A phenylalanine on a loop, with a proline two residues along, marked the binding site on the target, a cupin type-2 domain-containing protein from Planctomycetia. The binder was a 66-residue minibinder. Every structure and change in binding described here was computed, and none was measured at the bench.

Target sequence: MQRCGSKLGYQRGLWVAHERWECKRMIVLKEEQLPWSVVPRITTRVHAQAALGTRQTTLWEQRIEPGGFIPIHYHDTEEVITVLEGAITLNDGESHRTLHAPATLLIPANELHGIEVHGNDQVHLVAAFPTATPRIFDVNGNPRPLPQNDLETTRNELERDEPHDE

Starting binder: SVPEEDLREAREIYDELVAIAKANGIDPADKETGFATFEEFLQYYLIAKRNGILEELVEYQRKLFS

Backbone model:
């Protein structure tokens, strides 16, 4: 029987209230079960986050259309971004530079970064964090919301499909 | 520096979004709502305008706060 520790994994009260649910075995997620959040020119799919049962990892997938952008911001942990397709203009708070896929960004904690699509091709990227509860801050240190995904439906499906102890 | 016309337009749009939020029970001064300050909004405005998606962004935000 699985459990994902929830002492610091506060998400929607429900997950906190069920803090004895732990992931003791491998969970296979079907990609079609993972919702996309959609904001102008950006779609985000969460592959791993506390709401899906991880304790130490977040993994996001994003597709950004021409004209789309991610405003300058920082996290209180490092972030790894791999650009798989397209090109970006990276803003590090001091300068701008163009990066063409494939490219990997190793972004230290508290380091400003922003991304705009360079050119007319969709950007496809993945981002990983060493925390299941990532935080986003603007240049003034004000918190920003995370991508809004309906992870509650996905969590309910995971709980229904969890392997039996046999 | 921000051109005066851009600052004026950004203020007009921001004031509209504040009015929509208030009409729908969202207090822009309450930090727990996550409503952007004007300074934060101005940054989004400038980038959105440069990238040619200002109207799309504003329409999204109008719906978000309704």
């Amino acid at each position: 029987m699985q459990r994902c520790g929830s002492k610091l994994g506060y998400q929607r009260g429900l997950w906190v209230a069920h803090e004895r649910w732990e992931c003791k075995r491998m969970i296979v997620l079907k990609e079609e079960q993972l919702p996309w959040s959609v904001v102008p020119r950006i779609t985000t799919r969460v592959h791993a986050q506390a709401a899906l049962g991880t304790r130490q990892t977040t993994l996001w997938e994003q597709r950004i259309e021409p004209g789309g952008f991610i405003p300058i911001h920082y996290h209180d942990t490092e972030e790894v971004i791999t650009v798989l397709e397209g090109a970006i203009t990276l803003n590090d708070g001091e300068s701008h530079r163009t990066l063409h896929a494939p490219a990997t960004l190793l972004i230290p904690a508290n380091e400003l970064h922003g991304i705009e699509v360079h050119g007319n091709d969709q950007v496809h990227l993945v981002a990983a964090f060493p925390t299941a509860t990532p935080r986003i801050f603007d240049v003034n240190g004000n918190p920003r919301p995370l991508p809004q995904n309906d992870l509650e439906t996905t969590r309910n499906e995971l709980e229904r499909d969890e392997p039996h102890d046999e | 520096s921000v051109p005066e016309e851009d600052l004026r337009e950004a203020r007009e749009i921001y004031d509209e979004l504040v009015a929509i939020a208030k009409a729908n029970g969202i207090d822009p001064a309450d930090k727990e709502t996550g409503f952007a300050t004007f300074e934060e909004f101005l940054q989004y405005y400038l980038i959105a305008k440069r990238n040619g998606i200002l109207e799309e962004l504003v329409e999204y935000q109008r719906k978000l706060f309704s």

At the start, the binder's second helix laid Tyr44, Ile47 and Ala48 against that phenylalanine, the target's Phe69, while its third helix covered the target's Val39, Pro40 and Arg41. Each candidate carried mutations in the binder and was compared with the parent sequence, the best design up to that point.

The first candidate had glutamine in place of Glu32, methionine in place of Glu40 and phenylalanine in place of Tyr60, and it was predicted to strengthen binding. Glu40, on the second helix, had formed a salt bridge with the target's Arg144 and a hydrogen bond to Asn142, but sat near the like charge of Asp138. Methionine instead packed against the target's Pro71 and Asp138, perhaps relieving repulsion. Phe60 kept tyrosine's contacts with the target's Val39 and Pro40, and loop position 32 made no steady contact either way. The mutations were carried forward together, their separate effects unknown.

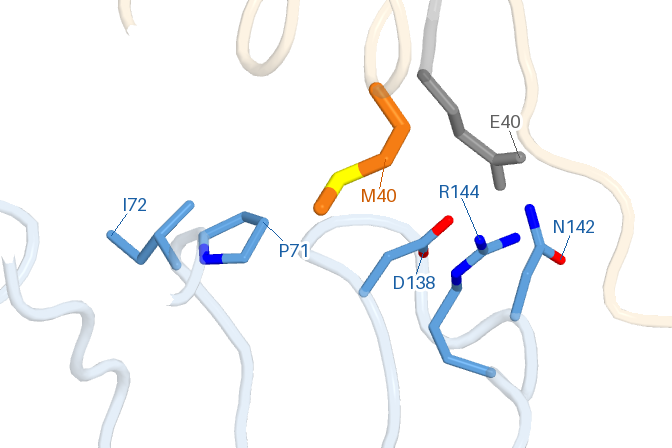
Methionine in place of Glu40 near the target's Pro71, Asp138 and Arg144, with the old side chain gray, the new one orange and target residues blue. In every panel, a dashed line is a polar contact in that particular model; the text follows the consensus of the predictions, so the two can differ.

With glutamate in place of Met40 and leucine in place of Ile47, predicted affinity increased. Glu40 regained its salt bridge to the target's Arg144, along with its closeness to Asp138. Leucine, branching farther from the backbone than isoleucine, kept the target's Phe69 and Glu116 and also reached Pro71, although the binder's Tyr44 came off Phe69. Either mutation could have helped, and both entered the parent sequence.

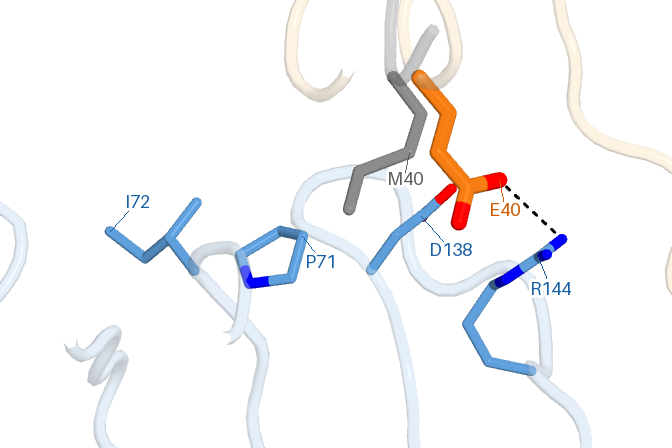
Glutamate in place of Met40, with the target's Pro71, Asp138 and Arg144.

Threonine in place of Pro28 and tyrosine in place of Phe60 made the modelled interaction much weaker. Loop position 28 had no steady contact before or after, and Tyr60 still lay on the target's Val39 and Pro40. The binder shifted, however, and its Glu40 stopped packing against the target's Asp138. The mutated residues' contacts did not explain the decline.

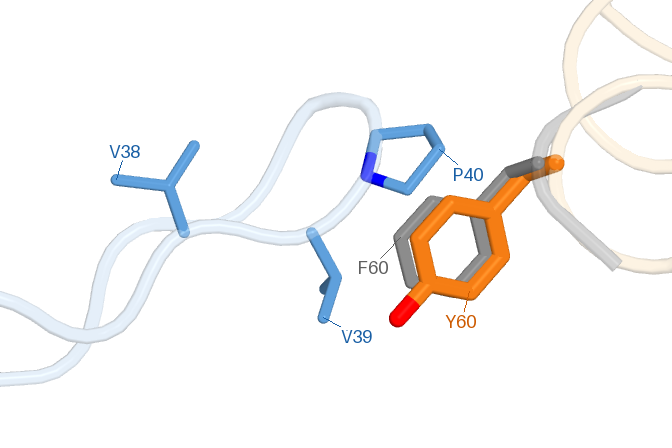
Tyrosine in place of Phe60, beside the target's Val39 and Pro40.

Isoleucine in place of Gln43, aspartate in place of Asn51 and isoleucine in place of Phe60 were together expected to reduce affinity sharply. The binder docked differently. Asn51 had packed on the target's Gly67 and Phe69 and hydrogen-bonded to Glu116, whereas aspartate, which that glutamate would probably repel, bonded to the backbone of Ile72. Ile60 left the target's Val39 and Pro40, and Ile43 found no steady partner.

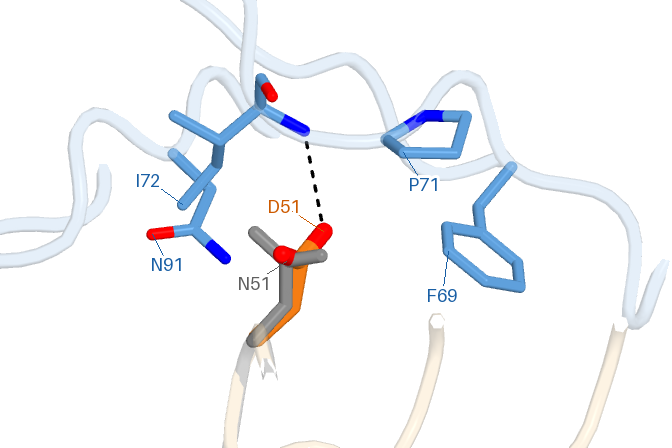
Aspartate in place of Asn51 near the target's Phe69, Pro71 and Ile72, with the old binder laid onto the new pose.

Phenylalanine in place of Gln43, on its own, was predicted to weaken binding greatly. The glutamine, on the second helix, had only brushed the target's Pro71, Ile72 and Val139, yet the model could not place the mutant reliably. There may have been too little room for a rigid ring.

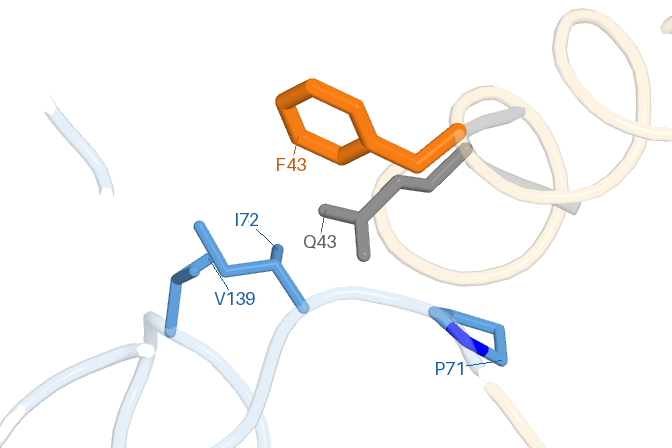
Phenylalanine in place of Gln43, overlaid on the parent's pose by the target's Pro71, Ile72 and Val139.

Predicted affinity fell steeply with glutamine in place of Tyr44, and no dependable complex emerged. The tyrosine had rested on the target's Pro71. Aromatic rings stack well against proline, and a flexible amide probably could not supply that flat surface.

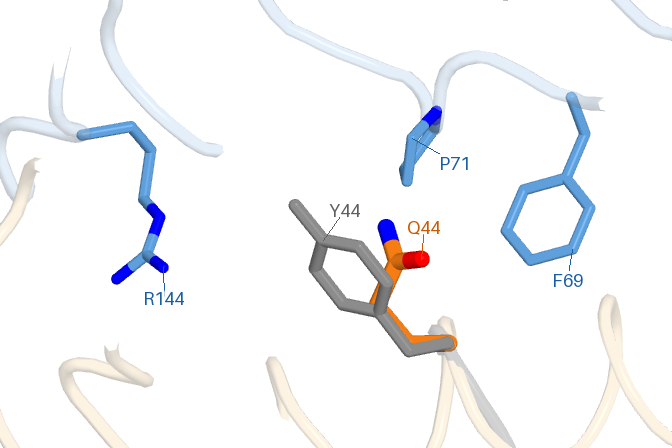
Glutamine in place of Tyr44, overlaid on the parent's pose by the target's Phe69 and Pro71.

The next candidate, with tyrosine in place of Ala36 and glycine in place of Leu47, was expected to reduce affinity. Tyr36 leaned on the target's Arg144, which alanine had hardly reached, but the binder's Gly34 lost its backbone hydrogen bond to that arginine. Gly47 gave up leucine's packing on the target's Phe69, Pro71 and Glu116, only grazing Phe69, while the binder's Tyr44 regained that ring. Glycine may have both left a cavity and loosened the helix.

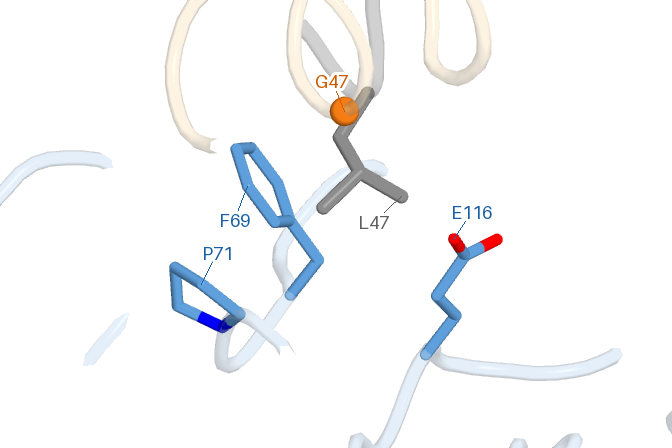
Glycine in place of Leu47, with the target's Phe69, Pro71 and Glu116.

Arginine in place of Phe35, arginine in place of Ala48 and proline in place of Leu57 gave a far weaker modelled interaction. The binder's position became uncertain. Ala48 had sat against the target's Phe69, where a long charged chain might not fit. Phe35 and Leu57 had scarcely met the target but may have supported the fold, and proline tends to break helices.

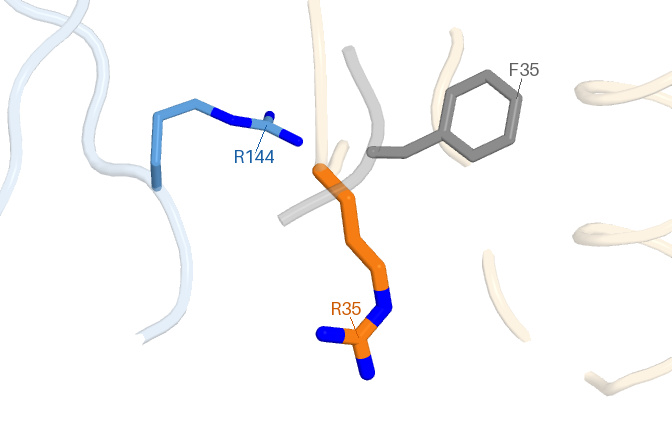
Arginine in place of Phe35, overlaid on the parent's pose by the target's Arg144.

A large decrease in predicted affinity followed glutamine in place of Ala36, tyrosine in place of Leu47 and asparagine in place of Arg50. No trustworthy arrangement was found. Asparagine could not reproduce Arg50's salt bridge to the target's Glu116, and tyrosine may have crowded leucine's space against Phe69 and Pro71.

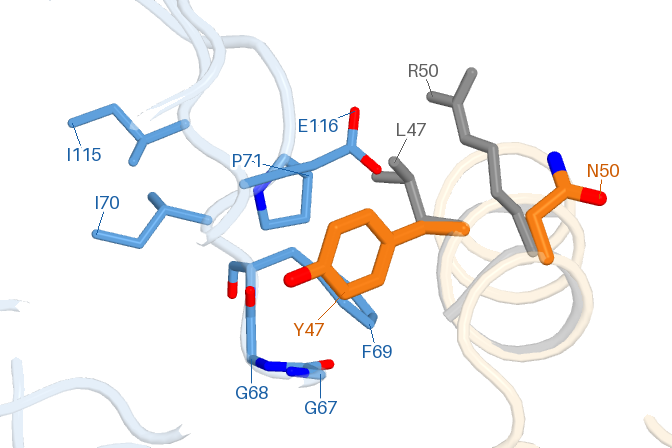
Tyrosine in place of Leu47 and asparagine in place of Arg50, overlaid on the parent's pose by the target's Phe69, Pro71 and Glu116.

Glutamate in place of Tyr44 was predicted to weaken binding severely. As with glutamine here, the docking was unresolved. Since neutral and charged replacements fared alike, losing the ring on the target's Pro71 seemed a likelier cause than the charge.

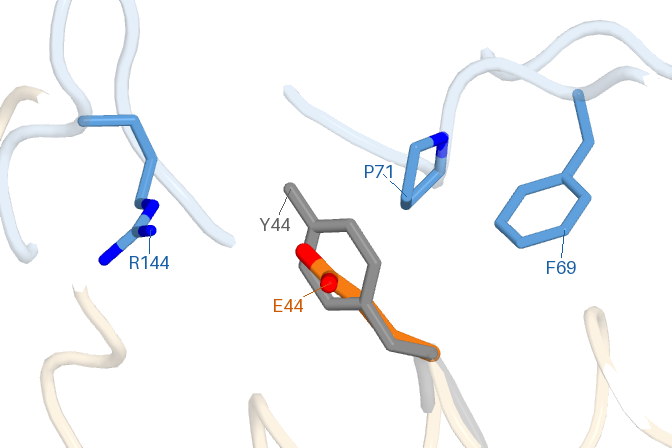
Glutamate in place of Tyr44, overlaid on the parent's pose by the target's Phe69, Pro71 and Arg144.

With aspartate in place of Glu40, the modelled interaction got stronger. The shorter side chain lost the salt bridge to the target's Arg144 and the packing on Arg144 and Asp138, while staying near the latter's negative charge. Elsewhere, the binder's Gln32 settled onto the target's Val39, Leu146 and Pro147. Shortening residue 40 may have let that binder loop seat more closely. This candidate became the parent sequence.

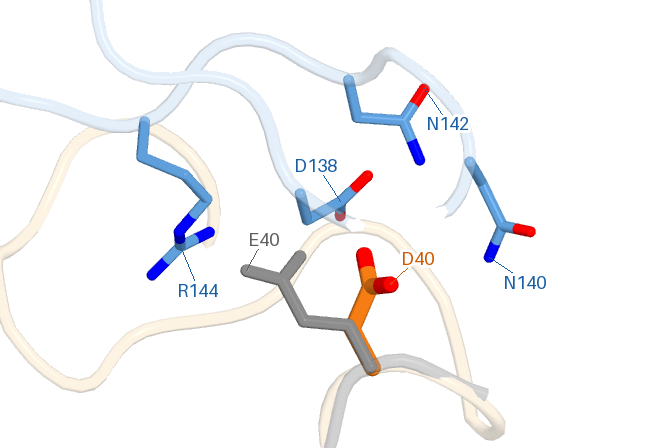
Aspartate in place of Glu40, with the target's Asp138, Asn142 and Arg144.

Arginine in place of Gln43, glutamine in place of Arg50 and lysine in place of Glu56 were expected to reduce affinity substantially. The model gave no reliable complex. The mutations removed Arg50's salt bridge to the target's Glu116 and Glu56's to the target's Arg41, which lysine would probably repel. Gln43 had been only lightly engaged.

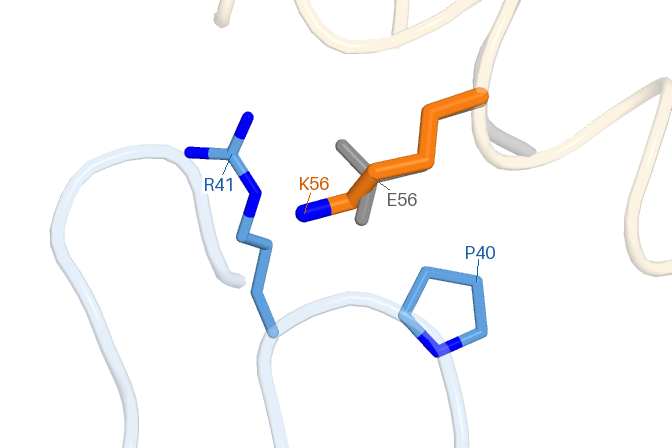
Lysine in place of Glu56, overlaid on the parent's pose by the target's Pro40 and Arg41.

Predicted affinity dropped a long way with asparagine in place of Gln32, isoleucine in place of Leu47 and histidine in place of Asn51. The shorter Asn32 lost the target's Val39, Leu146 and Pro147. Ile47 kept leucine's partners, and His51 kept the hydrogen bond to the target's Glu116 but left Phe69. As the binder shifted, its Asp40 formed a salt bridge with the target's Arg144, while its Thr33 and Gly34 let go of Val39 and Arg144, respectively.

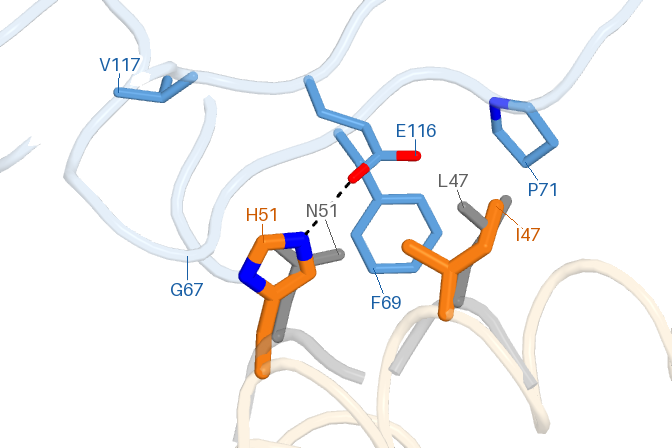
Isoleucine in place of Leu47 and histidine in place of Asn51, with the target's Gly67, Phe69, Pro71 and Glu116.

Serine in place of Thr33, glutamate in place of Asp40 and isoleucine in place of Leu47 left the modelled interaction much weaker. Serine, lacking threonine's methyl group, no longer touched the target's Val39, and the binder's Gln32 lost its packing too. Ile47 missed the target's Pro71. Glu40 restored the salt bridge to the target's Arg144, which apparently did not compensate.

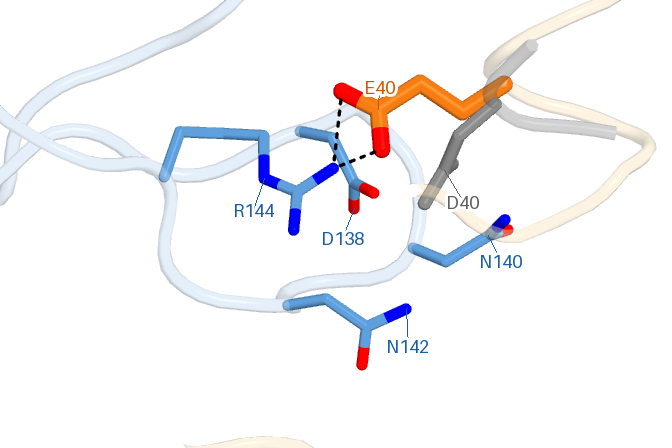
Glutamate in place of Asp40, with the target's Asp138 and Arg144.

Leucine in place of Glu39 and proline in place of Leu57 were predicted to weaken binding markedly. Leu39 lost glutamate's faint contact with the target's Asn140, while Pro57 packed on the target's Pro40, which leucine had just skimmed. The binder's loop lost contacts with the target's Val39, Arg144 and Leu146, possibly because proline distorted the third helix and disturbed the fold.

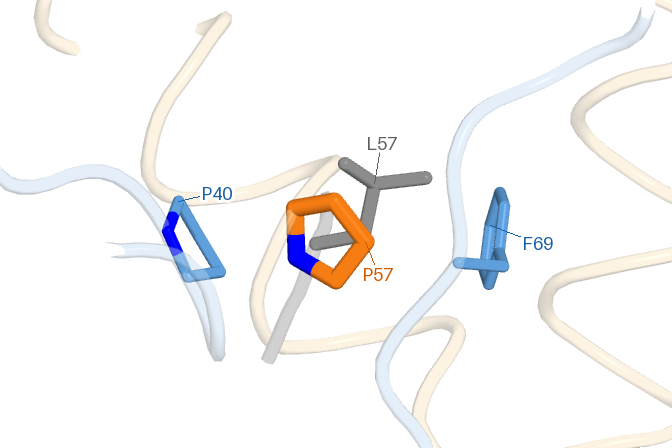
Proline in place of Leu57, with the target's Pro40 and Phe69.

With isoleucine in place of Asp30 and tryptophan in place of Lys31, predicted affinity decreased greatly. Both original loop residues had grazed the target's Pro145, and only tryptophan still did. The binder's Gln32 left the target's Leu146 and Pro147, and the target's Arg144 traded its hydrogen bond to Gly34 for a salt bridge with Asp40. The hydrophobic pair may have reshaped the loop.

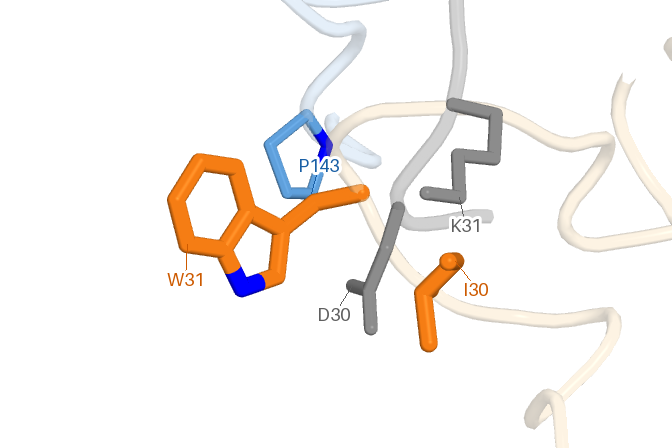
Isoleucine in place of Asp30 and tryptophan in place of Lys31 near the target's Pro143, with the old binder laid onto the new pose.

Alanine in place of Gln32 and proline in place of Ala48 were expected to reduce affinity drastically. The binder could not be placed with confidence. Alanine was probably too short to span the target's Val39, Leu146 and Pro147, and proline may have kinked the second helix where it met the target's Phe69.

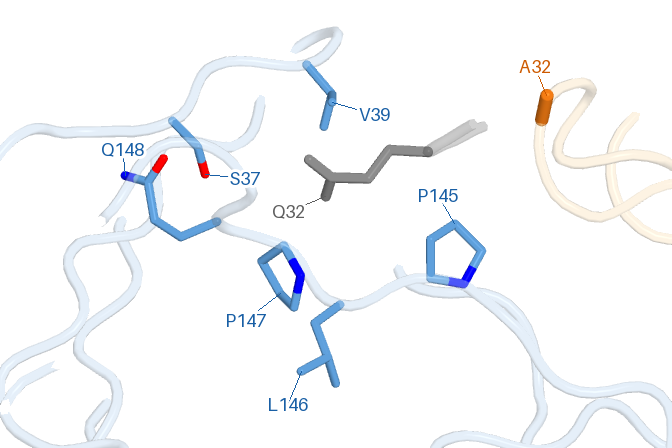
Alanine in place of Gln32, overlaid on the parent's pose by the target's Val39, Leu146 and Pro147.

The best design overall was the candidate that introduced Asp40, which also inherited Gln32, Leu47 and Phe60. Its interface was modelled confidently, and its predicted affinity was far higher than the starting binder's.

Final binder: SVPEEDLREAREIYDELVAIAKANGIDPADKQTGFATFEDFLQYYLLAKRNGILEELVEFQRKLFS

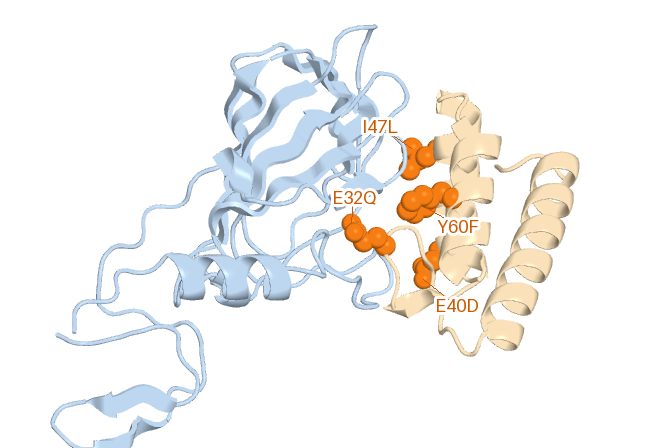
The whole final complex, with the target pale blue, the binder pale orange and side chains that differ from the start as orange spheres.

The predictions favored close nonpolar packing over the target's Phe69 and Pro71, from an aromatic ring at binder position 44, leucine at 47 and a small residue at 48. Around that patch, they favored the binder's Arg50 and Asn51 facing the target's Glu116, Ile53 against Gly67 and Phe69, Glu56 pairing with Arg41, and Phe60 on Val39 and Pro40. They also favored a seated binder loop, with Gln32 on the target's Val39, Leu146 and Pro147, Thr33 on Val39, and the Gly34 backbone bonded to Arg144. At binder position 40, aspartate was preferred to glutamate despite giving up a salt bridge.

The clearest things to avoid, each tested alone, were phenylalanine at position 43 and glutamine or glutamate at 44. Helix prolines, disrupted charge pairs with the target's Glu116 or Arg41, and shortened or more hydrophobic loop residues at 30 to 33 also accompanied weaker predicted binding, though only in combination with other mutations.